Nanobody substitutions against a Gemmatimonadaceae four helix bundle protein

The target was a four helix bundle protein from a Gemmatimonadaceae bacterium, possibly one domain of it.

Target sequence: MHHYQQLDIWRRGLTLSAELHRHARSVRPAWSDRSLLDQITRAATSVPANVAEGALRGTNREFARFLSIAMASAAELHSLLILAGECGLLEVEQAERWCDEAVALRRMAAGLRARANGDRQWRNKQ

Starting nanobody, numbered sequentially along the chain: QVQLQESGGGLVQPGGSLRLSCAASGSISSIIAEGWYRQAPGKQREPVAISLLGILLLYAEPVKGRFTISRDNAQNKVYLQMNSLKPEDTAVYYCWLFLEGSTSLSWGQGTQVTVSS

Modelled complex:
Amino acid sequence: MHHYQQLDIWRRGLTLSAELHRHARSVRPAWSDRSLLDQITRAATSVPANVAEGALRGTNREFARFLSIAMASAAELHSLLILAGECGLLEVEQAERWCDEAVALRRMAAGLRARANGDRQWRNKQ
Amino acid sequence: QVQLQESGGGLVQPGGSLRLSCAASGSISSIIAEGWYRQAPGKQREPVAISLLGILLLYAEPVKGRFTISRDNAQNKVYLQMNSLKPEDTAVYYCWLFLEGSTSLSWGQGTQVTVSS
């Protein structure tokens, strides 16, 4: 069963999403800052959601396509977390931890996408 | 450790409905994801429905609009409501949970669903 390898990005993305959703519920930000927190939680949840959507589609081509979306969502999350830290919406140490995780998710998505594309490239050369 | 037991399977006519239940027992932390897989005879196990954080629900294309996943946190139960059943839905259905702090999914033993005239 492929669950454990593919589940590392899914499990960690989901755990980060849960943490960010809990944080967003625990604060009472100004109106403009609420929009940024909503974007952060949406980008975070998009990572495991697109991994799951790709798995539901059943082909390497579709899986690679959804991994590209997950990778972009992780990059967006990373940029938004940097901004939130600079705006003082997040404690510095927590922002750095969440940024490190977003970078790790992006790298995992890229690696998994490369494997899915490698299988496709191999078939195309034949 | 967490143990899962599915129930609610059985024989049903095409067009009918079934509600599968998955009861969790043992040391249960917060459920952060849950879902259902199915395996038809001679086929590989396939995902059916996935719930993330209880707020994002994803369904395999053949079941969209017919199946609904839900959760009762007070009873630690996960449900799959299956409507407009088709012979192609005949399979053993397995539930799974992902618990906060866990390193792997917890899986049930499966329940048979048979859709036949």

All structures and binding effects described here were predicted by computation, and none was measured.

The first variant applied A33R/T103S to the starting nanobody, which served as the template. A33 in CDR1 lay against target W10 and L14, while T103 in CDR3 only grazed target R11. The pair was expected to reduce affinity sharply, and no reliable complex emerged. A long, charged arginine probably fitted poorly where a methyl group had met a nonpolar surface, although T103S was not tested separately.

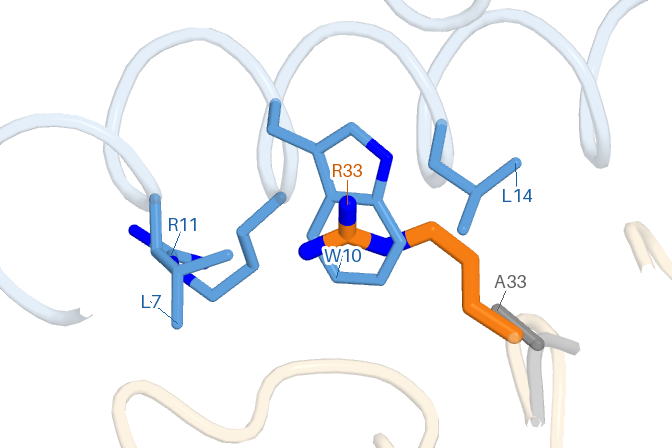
A33R overlaid on the template's pose near target L7, W10, R11 and L14, with the old side chain gray, the new one orange and target residues blue. Throughout, dashed lines are the polar contacts of just the one model drawn; the discussion ignores those that don't recur across predictions.

L53K/F98E replaced the CDR2 leucine that covered target L14, S17, A18 and H21, along with the CDR3 phenylalanine that rested on target W10, R11 and L14. This variant was predicted to bind far more weakly, and its position on the target was uncertain. Both substitutions brought charge to the patch around L14, where the cost of shedding water may have outweighed any attraction between the glutamate and R11.

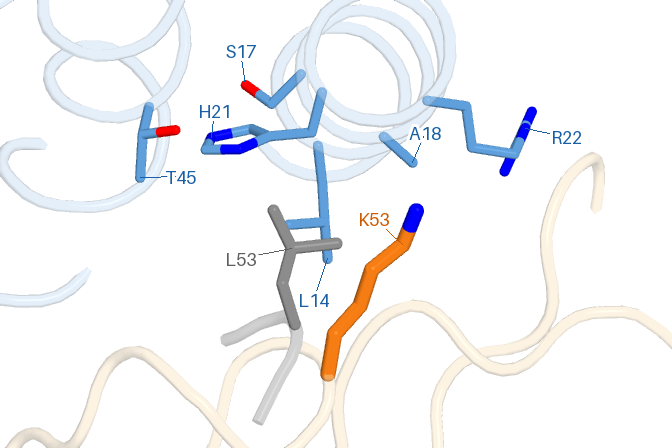
L53K overlaid on the template's pose near target L14, S17, A18 and H21.

F98L/L105N exchanged the same phenylalanine for leucine and altered CDR3 L105, which had only brushed target W10. Weaker binding was predicted. L98 kept W10 but no longer reached R11 or L14, N105 hydrogen bonded to target Q5, and binder K64 came near the similarly charged target R57. Lost packing or the added repulsion could have been responsible, and neither substitution could be singled out.

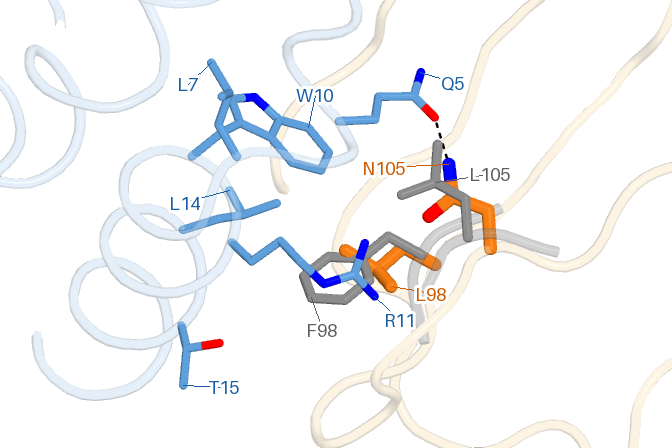
F98L and L105N with target Q5, W10, R11 and L14.

L53Y/Y59F put an aromatic ring in place of the leucine lying on target L14, S17, A18 and H21, and removed the hydroxyl from CDR2 Y59, which had minimal contact with target L56. A large reduction in affinity was expected. The model found no dependable binding arrangement. Tyrosine may have been too bulky to sit against the helix at position 53, though a role for the missing hydroxyl remained possible.

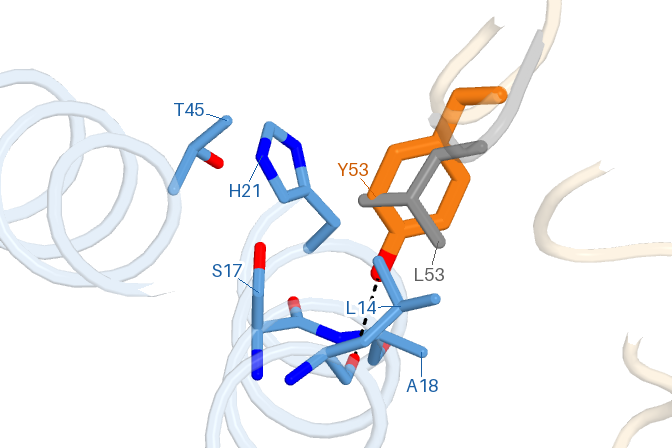
L53Y beside target L14, S17, A18 and H21.

I32L changed only the branching of a CDR1 side chain that leaned on target L14. It was expected to enhance affinity and became the template. L32 still met L14, so the contacts did not explain the gain. Leucine branches farther from the backbone than isoleucine and may simply have fitted the surface more comfortably.

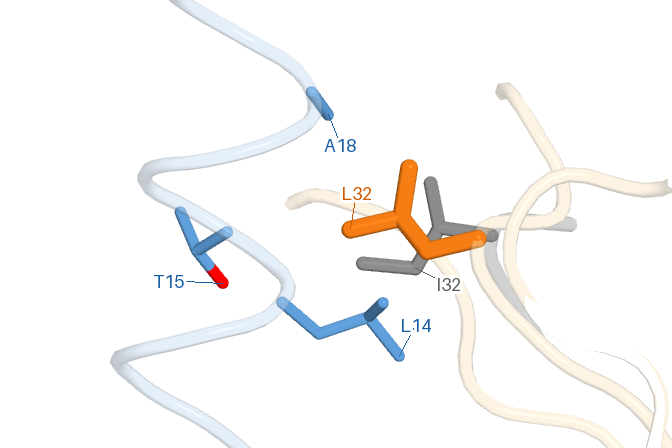
I32L beside target L14, T15 and A18.

L32S/L52E altered that new leucine on target L14 together with CDR2 L52, which bridged target W10, L14 and A49. The variant was predicted to bind much more weakly and could not be placed with confidence. Serine offered little nonpolar surface and glutamate brought a charge into a hydrophobic site, so either could have disrupted the packing around L14.

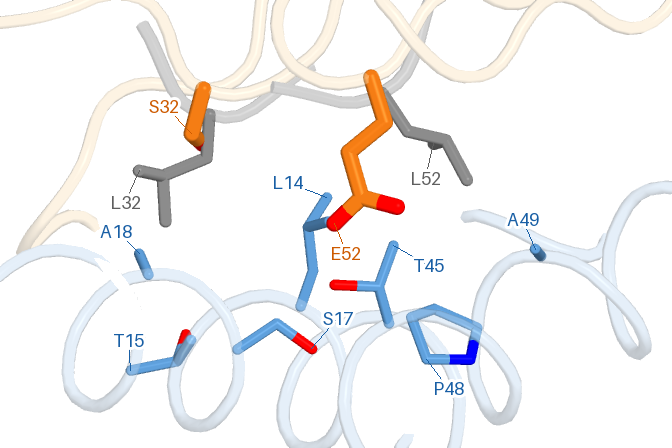
L52E and L32S overlaid on the template's pose near target L14, A18, T45 and A49.

I55L concerned a CDR2 residue at the fringe of target H21. Predicted affinity was essentially unchanged, and the template was kept. The leucine touched H21 just as lightly, which suggested that branching mattered little at this edge of the interface.

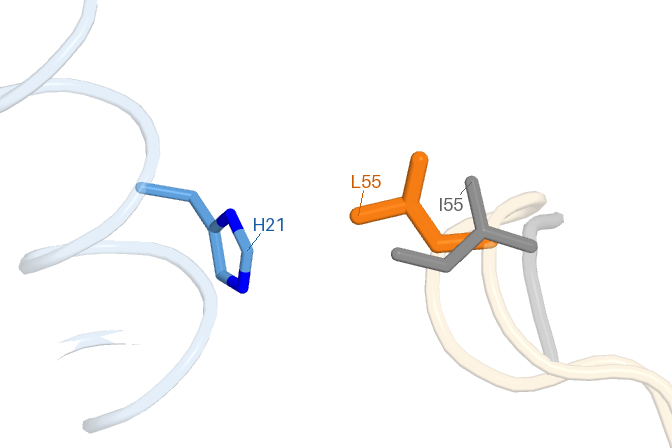
I55L beside target H21.

L53G/F98Y removed the side chain that now covered target L14, S17 and A18, and added a hydroxyl to the ring on target W10, R11 and L14. Affinity was expected to fall steeply, and no credible complex was obtained. Glycine would have left a gap and loosened CDR2, while the hydroxyl may have been hard to accommodate. Their effects could not be separated.

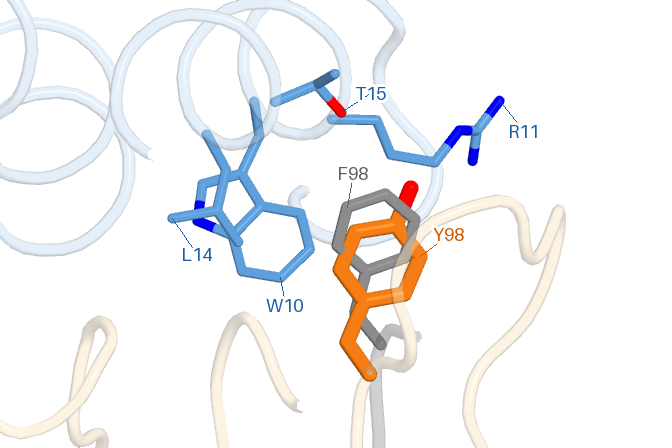
F98Y beside target W10, R11, L14 and T15.

In L58I/L105P, the original CDR2 leucine touched target A52 and the CDR3 leucine, in this template, touched target Q5. The variant was predicted to bind about as tightly as the template and was not adopted. I58 met target A49 instead, binder L56 shifted from A49 to target T45, and P105 stayed on Q5. These positions appeared able to trade one nonpolar contact for another.

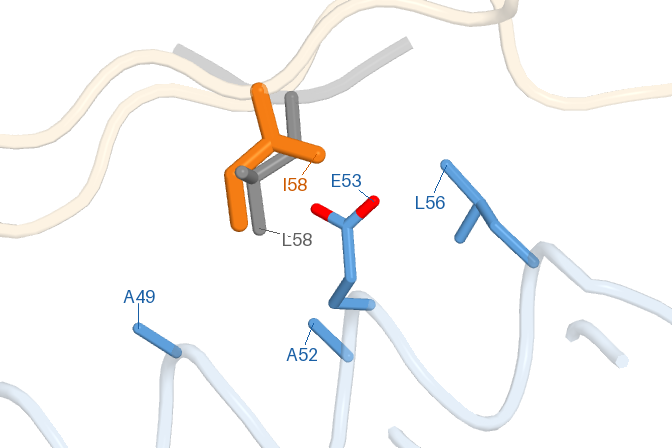
L58I beside target A49, A52, E53 and L56.

I50V/Y59R shortened the CDR2 isoleucine that contacted target Y4 and L56, and replaced the tyrosine that skimmed target L56. Much weaker binding was predicted, with no trustworthy placement on the target. Valine may have left the hydrophobic contact incomplete, or arginine may have been unwelcome near target L56 and the neighboring positive R57.

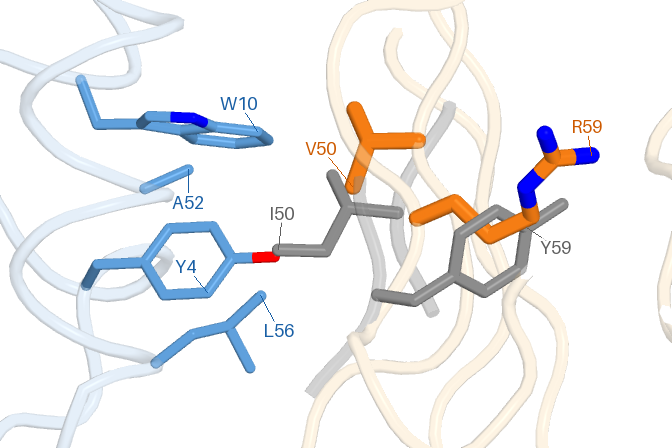
I50V and Y59R with target Y4, W10, A52 and L56.

S29T/F98L combined a change at CDR1 S29, which had no persistent target contact, with replacement of the phenylalanine on target W10, R11 and L14. This variant was predicted to bind more tightly, and both substitutions entered the template. T29 made no lasting contact either. L98 held W10 and R11 but gave up L14, and binder E100 approached the similarly charged target E19, so the contacts offered no clear reason for the gain. Since F98L had also appeared in the less favorable F98L/L105N, its value may have depended on the accompanying residues.

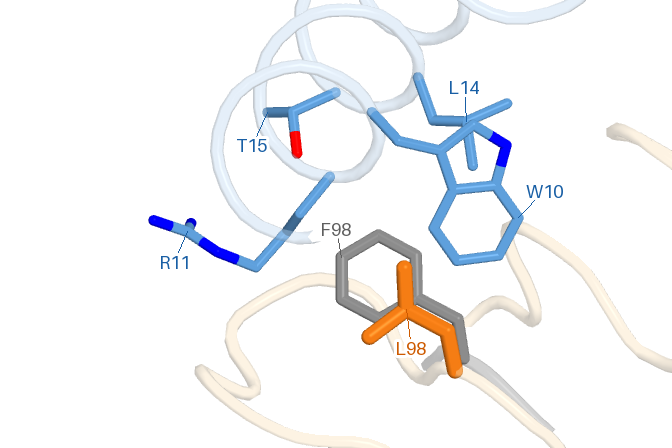
F98L beside target W10, R11, L14 and T15.

T103R lengthened a CDR3 side chain that just reached target R11. No appreciable change in affinity was expected, and the threonine stayed. R103 placed its positive charge near that of R11, but a flexible, probably water-exposed side chain may have softened the repulsion.

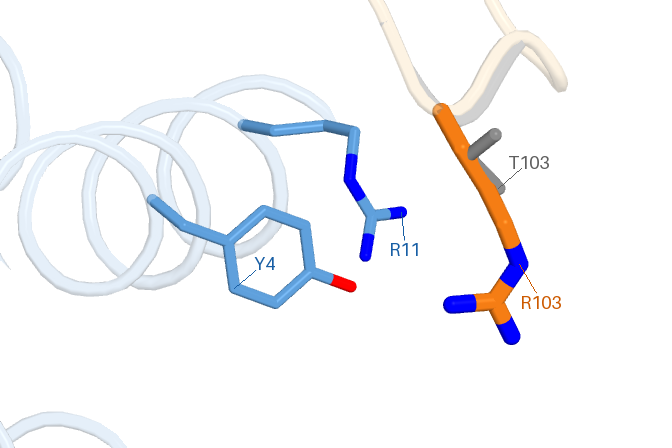
T103R with target Y4 and R11.

S102A/T103R paired that arginine with a change at neighboring S102; both original residues made only glancing contact with target R11. Predicted binding again matched the template, which was retained. A102 remained marginal and R103 again sat near R11, suggesting that the serine hydroxyl contributed little.

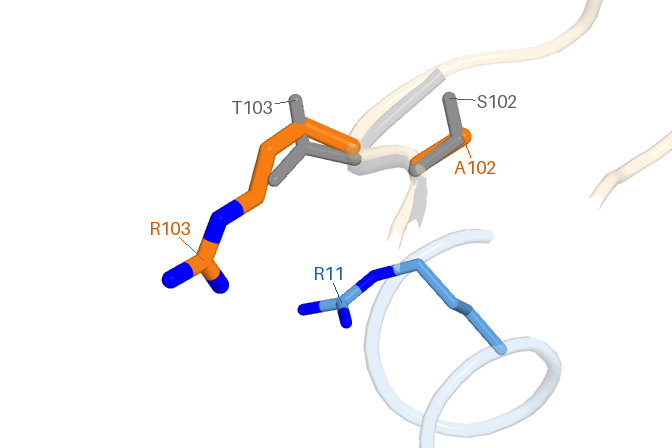
T103R and S102A beside target R11.

L53P/S102H replaced the leucine on target L14, S17 and A18 and enlarged the serine at the edge of target R11. The pair was expected to reduce affinity greatly, and the complex was left undefined. Proline could have distorted CDR2 while removing leucine's packing. Every variant altering L53 had fared this way, which pointed to that position, although each also carried a second substitution.

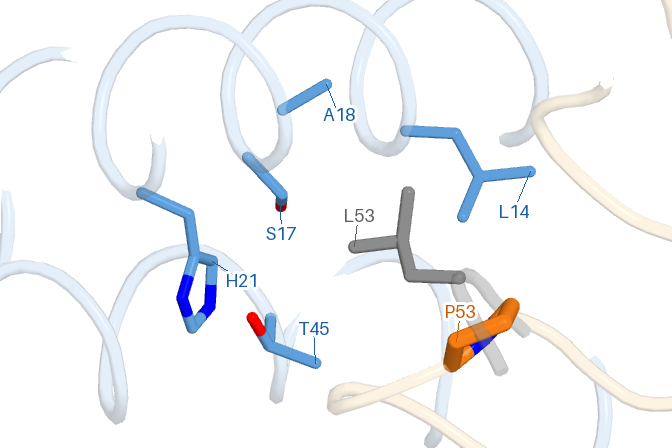
L53P overlaid on the template's pose near target L14, S17, A18 and H21.

L98I swapped the leucine on target W10 and R11 for its isomer. It was predicted to bind more weakly. I98 touched the same residues, but the surroundings shifted: binder L58 lost target L56, binder L105 lost target L7, and binder E100 drew away from target E19. Binder I50 gained target Y4, W96 gained target Q5, and S102 formed a backbone hydrogen bond to R11. Branching next to the backbone may have nudged CDR3 into a poorer overall fit.

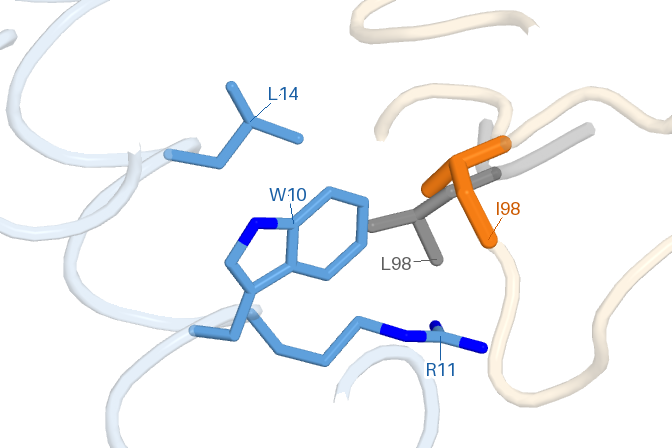
L98I beside target W10, R11 and L14.

I55L/L105D revisited the isoleucine that grazed target H21 and placed an acid at the leucine then resting on target L7 and W10. The combination was expected to enhance affinity and was carried forward. L55 now packed against H21, while D105 hydrogen bonded to target H3 and kept L7. Binder Y37 and W96 also met H3, binder I50 moved from target L56 to W10, and binder A33 lost W10. Because I55L alone had been neutral in an earlier template, the aspartate's pairing with histidine was the likelier source of the gain, though it was never tested alone.

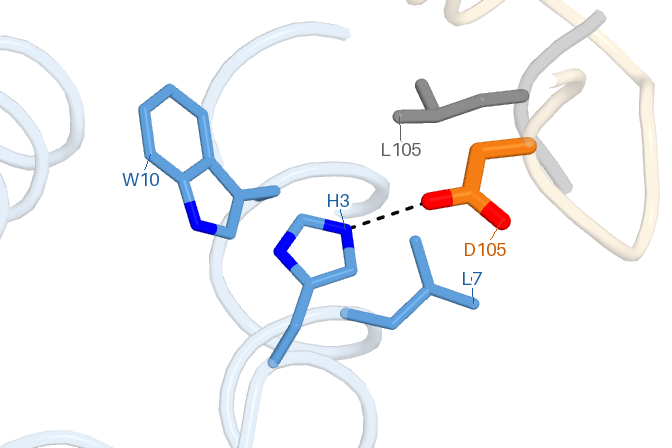
L105D with target H3, L7 and W10.

L32V/D105N shortened the leucine on target L14 and neutralized the aspartate that engaged target H3 and L7. Binding was predicted to be far weaker. V32 still touched L14, but N105 turned to hydrogen bond with target Q5, as it had in F98L/L105N. Binder W96 lost H3 and binder L53 lost L14, while A33 returned to target W10 and I50 left it for target Y4 and L56. Losing the H3 anchor, less complete coverage of L14, or both could have accounted for the result.

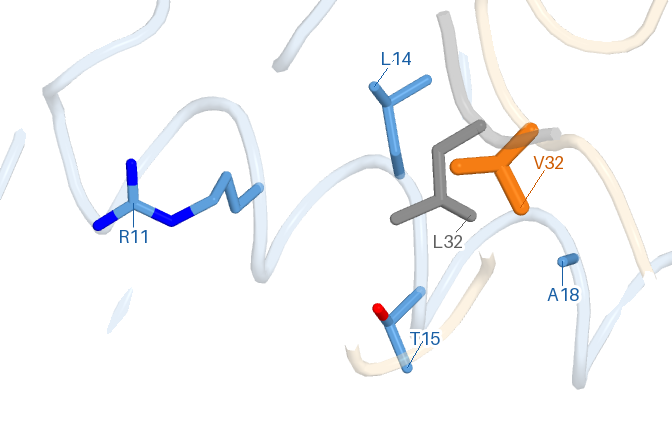
L32V beside target R11, L14, T15 and A18.

The best design overall therefore carried S29T/I32L/I55L/F98L/L105D. Its interface was modelled with confidence, and it was predicted to bind far more tightly than the starting nanobody.

Final sequence: QVQLQESGGGLVQPGGSLRLSCAASGSITSILAEGWYRQAPGKQREPVAISLLGLLLLYAEPVKGRFTISRDNAQNKVYLQMNSLKPEDTAVYYCWLLLEGSTSDSWGQGTQVTVSS

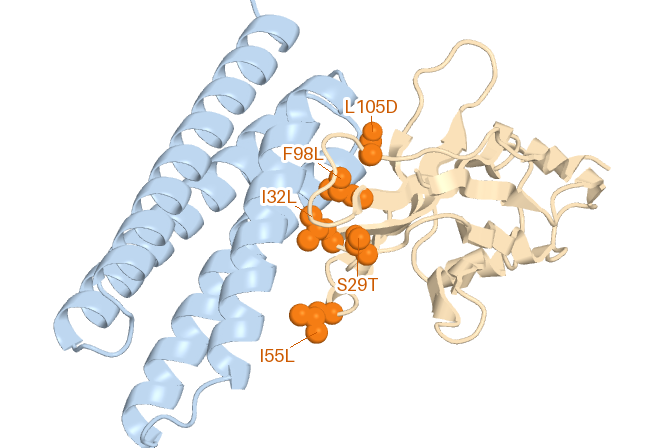
The final complex, with the target pale blue, the binder pale orange and the side chains that differ from the start shown as orange spheres.

The predictions favored a nonpolar surface centered on target W10 and L14. Binder L32, L52 and L53 covered L14, while I50, L52, W96 and L98 covered W10. Leucine was preferred to isoleucine at both 32 and 98, the clearest single-substitution comparisons. Farther out, binder P47 and L58 lay against target L56, and L55 against target H21. Polar contacts bordered this core: binder D105 and W96 hydrogen bonded to target H3, which Y37 and W107 also touched, E100 formed a salt bridge with target R22 despite nearby E19, and S102 made a backbone hydrogen bond to target R11. Aspartate looked preferable to asparagine at 105, though only paired substitutions supported this.

The predictions argued against charged residues at binder positions 33, 52, 53 and 98, against shrinking L32, against any tested replacement of L53, and against I50V/Y59R, with the caveat that all this evidence came from double substitutions. Conservative changes at 55 and 58, alanine at 102 and arginine at 103 were tolerated, but showed no predicted benefit of their own.